# Side-chain swaps in a minibinder against an Apiospora VOC domain-containing protein

The target is a VOC domain-containing protein from Apiospora.

Target sequence: MSSSSGNSSSSIAKVRSLDHLVLTVQNLQASVRFYESVLGMRHTTFSSGEGDSKTERHALVFGNQKINLHVKGREFEPKARRAQPGSADLCFLVDEDVEMVAARLRNQRADVEALEGGGVVDRTGARSKLRSVYVRDPDGNLVELSNEVGDSEMGGIKDVPGMEEVPVNPS

Starting minibinder: QEEEEEAEELLASGGPLTRKQYNVLKRFYIALLDQLNELRAAFEEAGDDEERERIDKEMDAVSASANAAERRLQ

Predicted complex (target, then binder):
């Protein structure tokens, strides 16, 4: 097997991963409580700047990633051109079975707005099909909590060559 | 019915669960949580203290089963 490494159609850069993103929030404490209690993220604070111009910054850490939080009206520059609360649509993979997550939400956090009556729905993910429950965070961002599923869990026997070995990474 | 009996046996036993057993116990757990929601509503609508006490005892029993199922599913 031989192939040439042509560079004529290469992109300017090759992204490896998403390291972090920023959410603009209306109420910092409300967002921290939501993401800690519903998604199990860890709230951290750190200082940036020098001397008397130091400012406290906030992040939510999960796995090897983070979400930085900016309070509406006190965003740090540079920022998104339209940094606004409630404009995000995010999907997180979770370790727990999402049917159990949905039931726990109904039982323990009925105050959290859920879509489709809190039901679990099928979606398409980056590497596999997903089973998902949708909620809204305090700013109305759409938050999808998902399990990756293999083709065998979707039912049926696959006779098409090469389609039956889709990798599944359980969380 | 039969699935509930199977789930209760799984609560009493130890050891790893097969995929089928996991799904049986998962459905049982979810049903228990939904039952707790119904009991909470009934508690709010109860007309007297004797009825509230009866519902409260039932909620305790269902909650204990739900906690046991949760531990088994982990």
């Amino acid at each position: 097997m031989s192939s040439s490494s042509g560079n004529s159609s290469s992109s300017i850069a090759k992204v490896r991963s998403l390291d972090h993103l920023v959410l603009t929030v209306q109420n910092l404490q409300a967002s921290v409580r939501f993401y800690e209690s519903v998604l199990g993220m860890r709230h951290t604070t750190f200082s940036s700047g020098e001397g008397d111009s130091k400012t406290e910054r906030h992040a939510l850490v999960f796995g090897n990633q983070k979400i930085n939080l900016h309070v509406k009206g006190r965003e740090f520059e540079p920022k998104a051109r339209r940094a606004q609360p409630g404009s995000a649509d995010l999907c997180f993979l979770v370790d727990e079975d999402v049917e159990m997550v949905a039931a726990r939400l109904r039982n323990q956090r009925a105050d959290v707005e859920a879509l489709e009556g809190g039901g679990v729905v099928d979606r398409t993910g980056a590497r596999s099909k997903l089973r998902s429950v949708y909620v809204r965070d305090p700013d109305g961002n759409l938050v999808e909590l998902s399990n990756e599923v293999g083709d065998s869990e979707m039912g049926g026997i696959k006779d098409v060559p090469g389609m039956e070995e889709v990798p599944v990474n359980p969380s | 019915q039969e699935e509930e009996e199977e789930a209760e046996e799984l609560l009493a036993s130890g050891g790893p669960l097969t995929r089928k057993q996991y799904n049986v116990l998962k459905r049982f757990y979810i049903a228990l949580l939904d039952q707790l929601n119904e009991l909470r509503a009934a508690f709010e609508e109860a007309g007297d203290d004797e009825e509230r006490e009866r519902i409260d005892k039932e909620m305790d029993a269902v909650s204990a089963s739900a906690n046991a199922a949760e531990r088994r599913l982990q």

All structures and outcomes described here are computed predictions, and none has been checked by experiment.

1. Is the E70D variant likely to gain or lose affinity? Glu70, on the binder's third helix, forms a salt bridge with target Arg104. Likely neither: predicted affinity holds, and the starting design remains the parent sequence. The pose shifts and Asp70 still pairs with Arg104, which suggests that either acidic side chain can serve here.

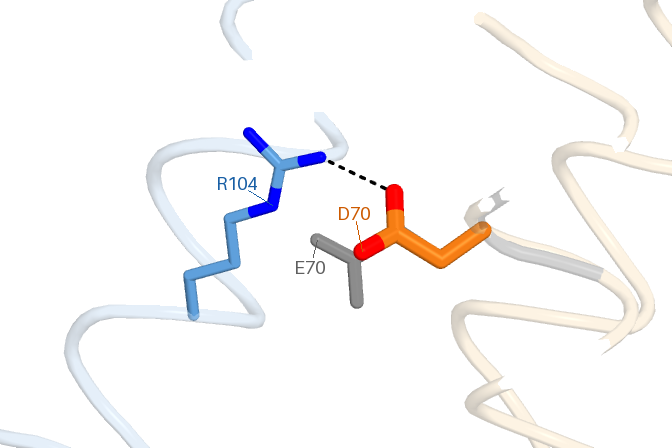
E70D beside target Arg104, with the old binder laid onto the new pose, the old side chain in gray, the new one in orange and the target residue in blue. Dashes in these pictures mark polar contacts in a single prediction; the discussion ignores those that don't recur across predictions.

2. Is the Y29E variant worth pursuing for binding? Tyr29, on the binder's second helix, rests against target Met100 and hydrogen-bonds to Arg104. No, it is predicted to bind worse, and Tyr29 stays. The variant cannot be placed reliably on the target, so its contacts are unknown. Glutamate could in principle pair with arginine, but it probably cannot replace an aromatic ring lying against methionine.

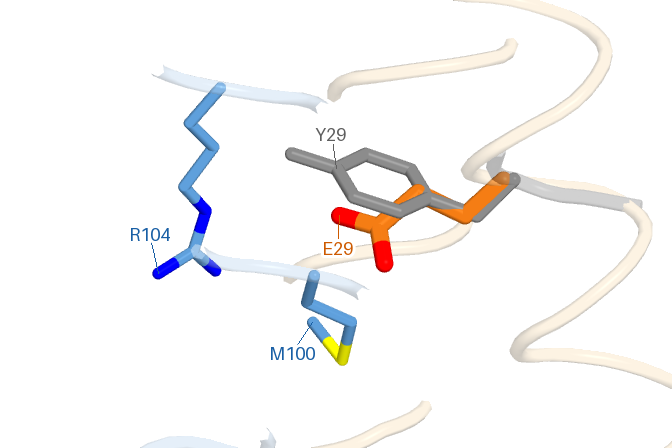
Y29E laid onto the earlier design's pose, with target Met100 and Arg104.

3. Does Y29V damage binding? This swap puts valine in place of the same tyrosine that meets target Met100 and Arg104. It does: predicted binding suffers, and the swap is dropped. Again no dependable arrangement of the complex emerges. Hydrophobic character alone seems insufficient, as valine lacks both the reach of the ring and its hydrogen-bonding hydroxyl.

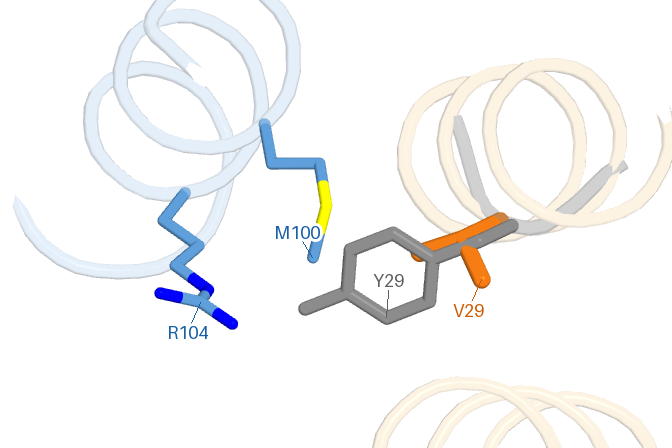
Y29V laid onto the earlier design's pose, with target Met100 and Arg104.

4. How does the F43Y variant bind compared with the parent sequence? Phe43, late in the binder's second helix, has no lasting contact with the target. It is expected to bind about as well, and is not carried forward. Although the pose shifts, Tyr43 also stays out of the interface, so its added hydroxyl apparently finds no target partner.

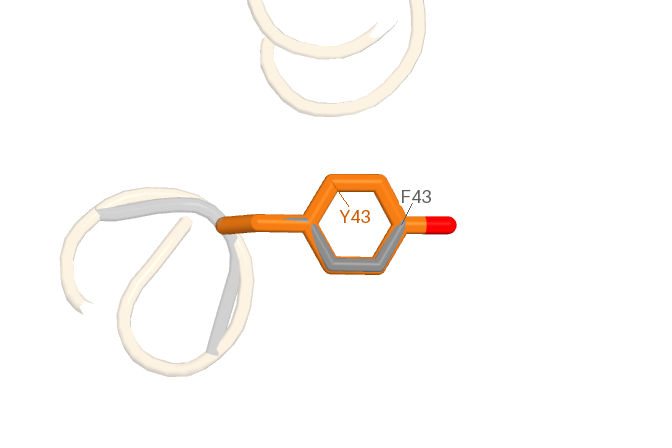
F43Y with the old binder laid onto the new pose and no target residue near enough to draw.

5. Does R19Q affect binding? Arg19 sits early in the binder's second helix and makes no consistent target contact. It doesn't appear to in the prediction, so the parent sequence stands. Gln19 is no more engaged than the arginine, suggesting that the positive charge here contributes little.

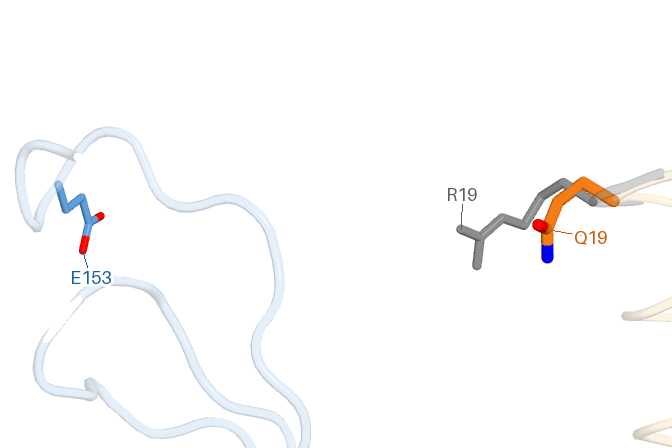
R19Q with target Glu153.

6. Should the Y22W variant bind worse than the parent sequence? Tyr22, on the binder's second helix, only grazes target Asp97 and Met100. No, it is predicted to bind better, and it becomes the parent sequence. In a shifted pose, Trp22 settles against both residues. The larger indole ring probably fills space that tyrosine leaves open, and methionine is a good partner for an aromatic face.

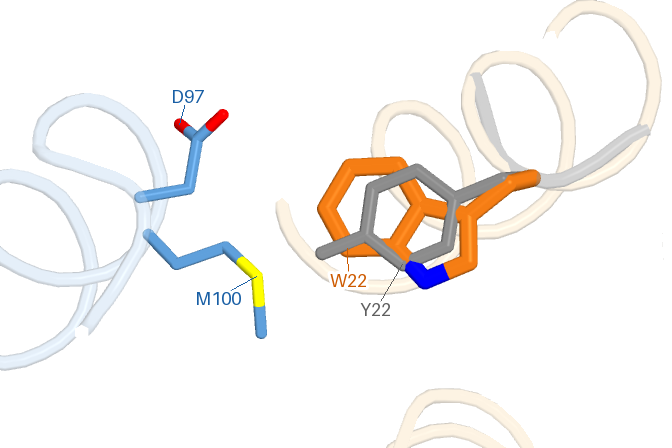
Y22W with target Asp97 and Met100, the old binder laid onto the new pose.

7. Is the R19H variant likely to gain or lose affinity? With Trp22 in place, binder Arg19 lies against target Ile157. Probably neither: computed affinity is about level, and Arg19 is retained. The pose moves and His19 holds no regular contact, so the Ile157 contact looks dispensable.

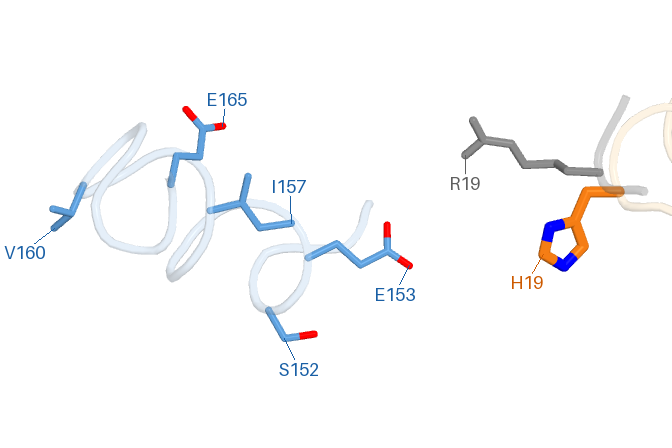
R19H with target Ser152, Glu153, Ile157, Val160 and Glu165.

8. Is the P16H variant worth pursuing? Pro16 lies in a binder loop and has no stable partner on the target. Not for binding, which is predicted to be essentially unchanged, so the swap is left behind. His16 finds no lasting partner either, despite a shift in pose, which fits a position outside the working interface.

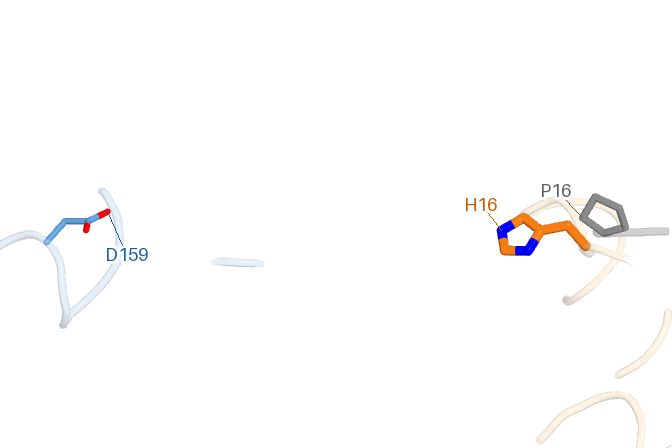
P16H with target Asp159.

9. Does L36Q damage binding? Leu36, on the binder's second helix, just brushes target Asn107. It doesn't: predicted binding improves, and Gln36 joins Trp22 in the parent sequence. The pose adjusts, Gln36 hydrogen-bonds to Asn107, and binder Asn37 gains a hydrogen bond to the same residue. An amide can both donate and accept hydrogen bonds, which likely suits this polar spot better than leucine does.

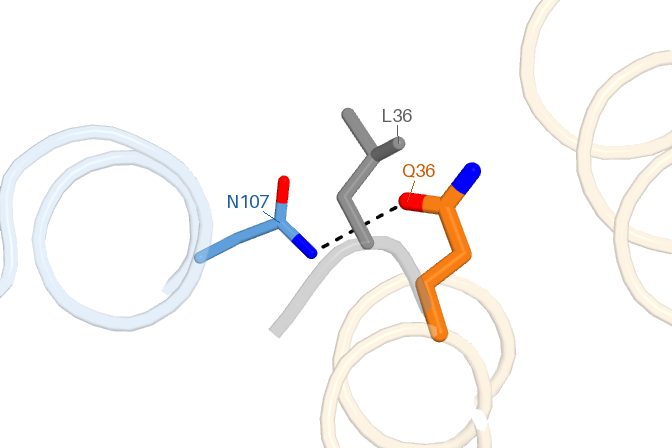
L36Q with target Asn107.

10. How does the R40Q variant bind compared with the parent sequence? Arg40, a turn further along the binder's second helix, makes only glancing contact with target Asn107. It is predicted to bind more weakly, so Arg40 stays. The pose changes and Gln40 has no persistent target contact. Arginine's length or charge may matter, although so faint a contact does not fully explain the loss.

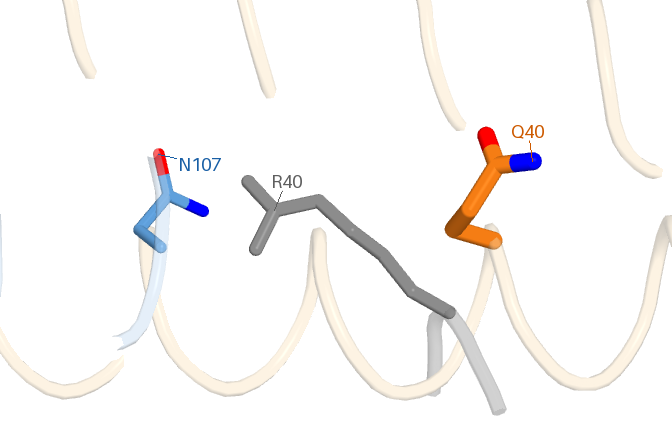
R40Q with target Asn107.

11. Does L73S affect binding? Leu73, on the binder's third helix, presses against target Met100. It seems to: modelled binding weakens, and the swap is discarded. In the altered pose, Ser73 scarcely reaches Met100. A small polar side chain probably removes part of the hydrophobic cover that the binder gives this methionine.

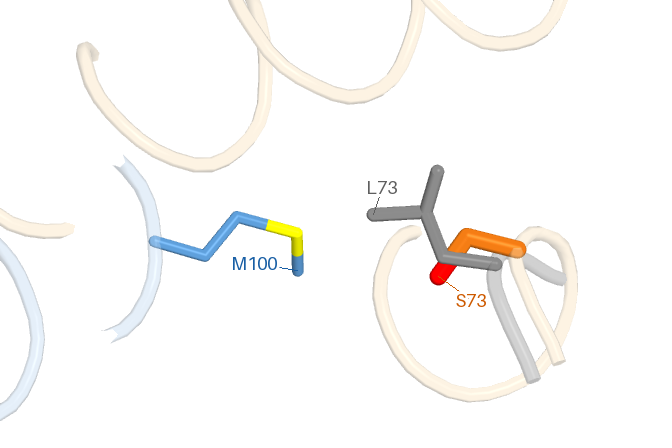
L73S with target Met100, the old binder laid onto the new pose.

12. Should the L33Y variant bind worse than the parent sequence? Leu33, midway along the binder's second helix, nestles against target Ala103, Arg104 and Asn107, with a backbone hydrogen bond to Asn107. Yes, it is predicted to bind far worse, and Leu33 is kept. Tyr33 touches the same residues and hydrogen-bonds to target Gln108, but the pose shifts, and the backbone bond and the salt bridge from binder Glu70 to Arg104 disappear. The ring is likely too bulky for this central site, unsettling neighbouring contacts even as it makes a new one.

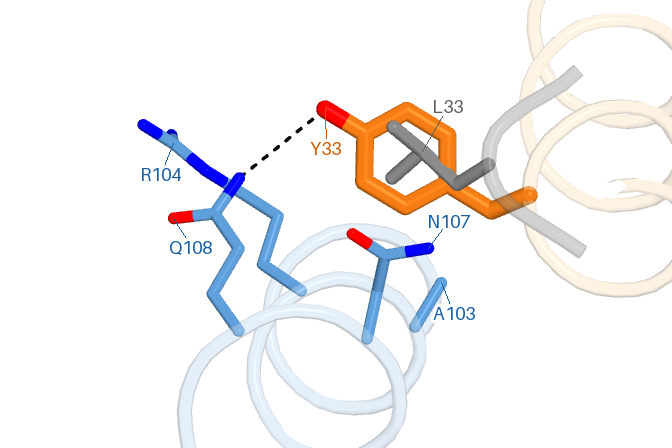
L33Y with target Ala103, Arg104, Asn107 and Gln108.

13. Is the R19N variant likely to gain or lose affinity? In the current parent sequence, binder Arg19 skims target Lys158 and Asp159. Likely neither: affinity is expected to hold, and the parent sequence is unchanged. The pose shifts, with Asn19 making no sustained contact. Since glutamine, histidine and asparagine all perform about like arginine, this position seems to matter little.

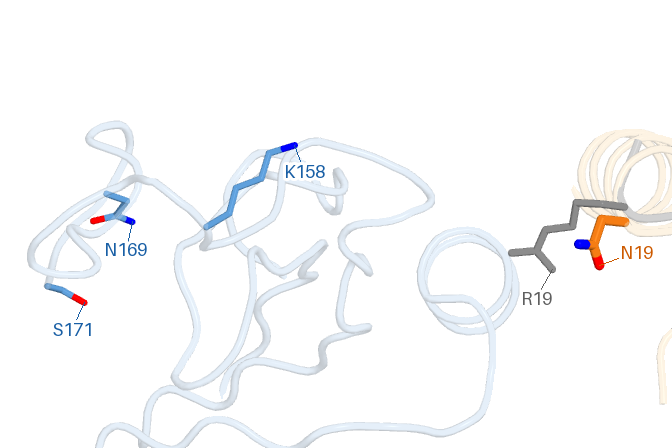
R19N with target Lys158, Asn169 and Ser171.

14. Is the N37V variant worth pursuing for binding? Asn37, on the binder's second helix, hydrogen-bonds to target Asn107. Yes, it is predicted to bind better, and Val37 enters the parent sequence. Valine sits against Asn107 in a shifted pose, while binder Arg40 gains hydrogen bonding to that residue. Removing the binder's amide may free Asn107 for the arginine, though the benefit of this cannot be separated from valine's own packing.

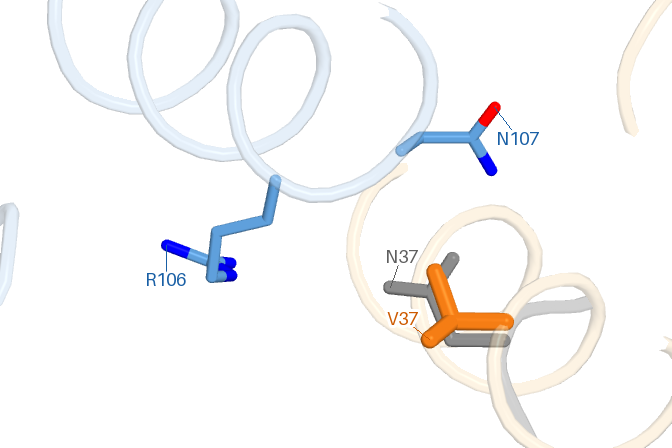
N37V with target Arg106 and Asn107.

15. Does R40H damage binding? Binder Arg40 now hydrogen-bonds to both the side chain and the backbone of target Asn107. It does: predicted binding suffers greatly, and the swap is rejected. His40 keeps no steady hold on the target, and the salt bridge between binder Glu70 and target Arg104 is also lost. Like glutamine, histidine probably lacks the reach and the hydrogen-bond donors that arginine's guanidinium group provides.

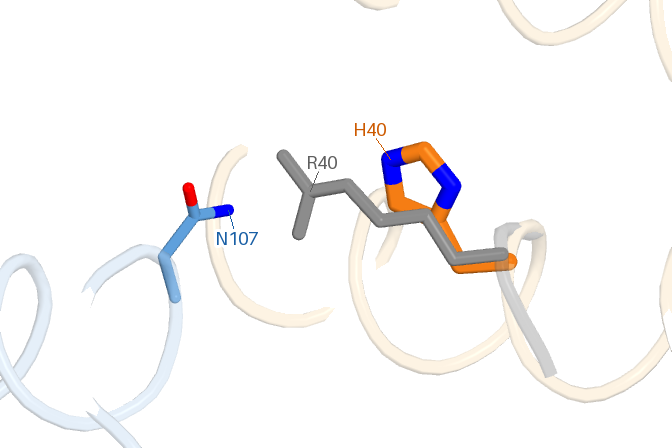
R40H with target Asn107.

The best design overall carries Y22W, L36Q and N37V. It is predicted to bind far better than the starting minibinder, and its interface is modelled with confidence.

Final sequence: QEEEEEAEELLASGGPLTRKQWNVLKRFYIALLDQQVELRAAFEEAGDDEERERIDKEMDAVSASANAAERRLQ

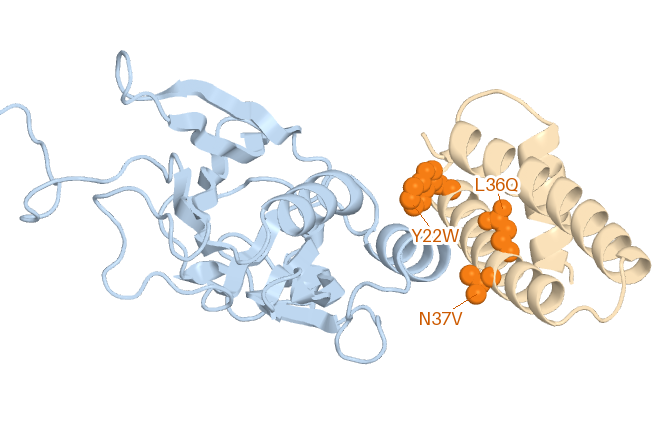
The whole final complex, with the target in pale blue, the binder in pale orange and the side chains from Y22W, L36Q and N37V as orange spheres.

The predictions favor a binder that lays its second helix, supported by its third, along the target's helical surface from Glu99 to Asn107 and the nearby loop residue Asp97. Around target Met100, they favor large aromatic or hydrophobic side chains: binder Trp22, Tyr29 and Leu73. Binder Ile30 adds to this packing, and at the centre Leu33 fits against target Ala103, Arg104 and Asn107.

Complementary charges flank that patch in the model. Binder Lys26 pairs with target Asp97 and Glu99, and binder Asp34 with target Arg106, although these positions, like Ile30, are never varied. Binder position 70 pairs with target Arg104 as either glutamate or aspartate. Around target Asn107, the favored binder combination is an amide at 36, a compact nonpolar side chain at 37 and arginine at 40.

The predictions argue against replacing the ring at binder position 29 with glutamate or valine, enlarging Leu33 to tyrosine, shortening Arg40, or making position 73 small and polar. The swaps tried at binder positions 16, 19 and 43 are tolerated but bring no predicted gain.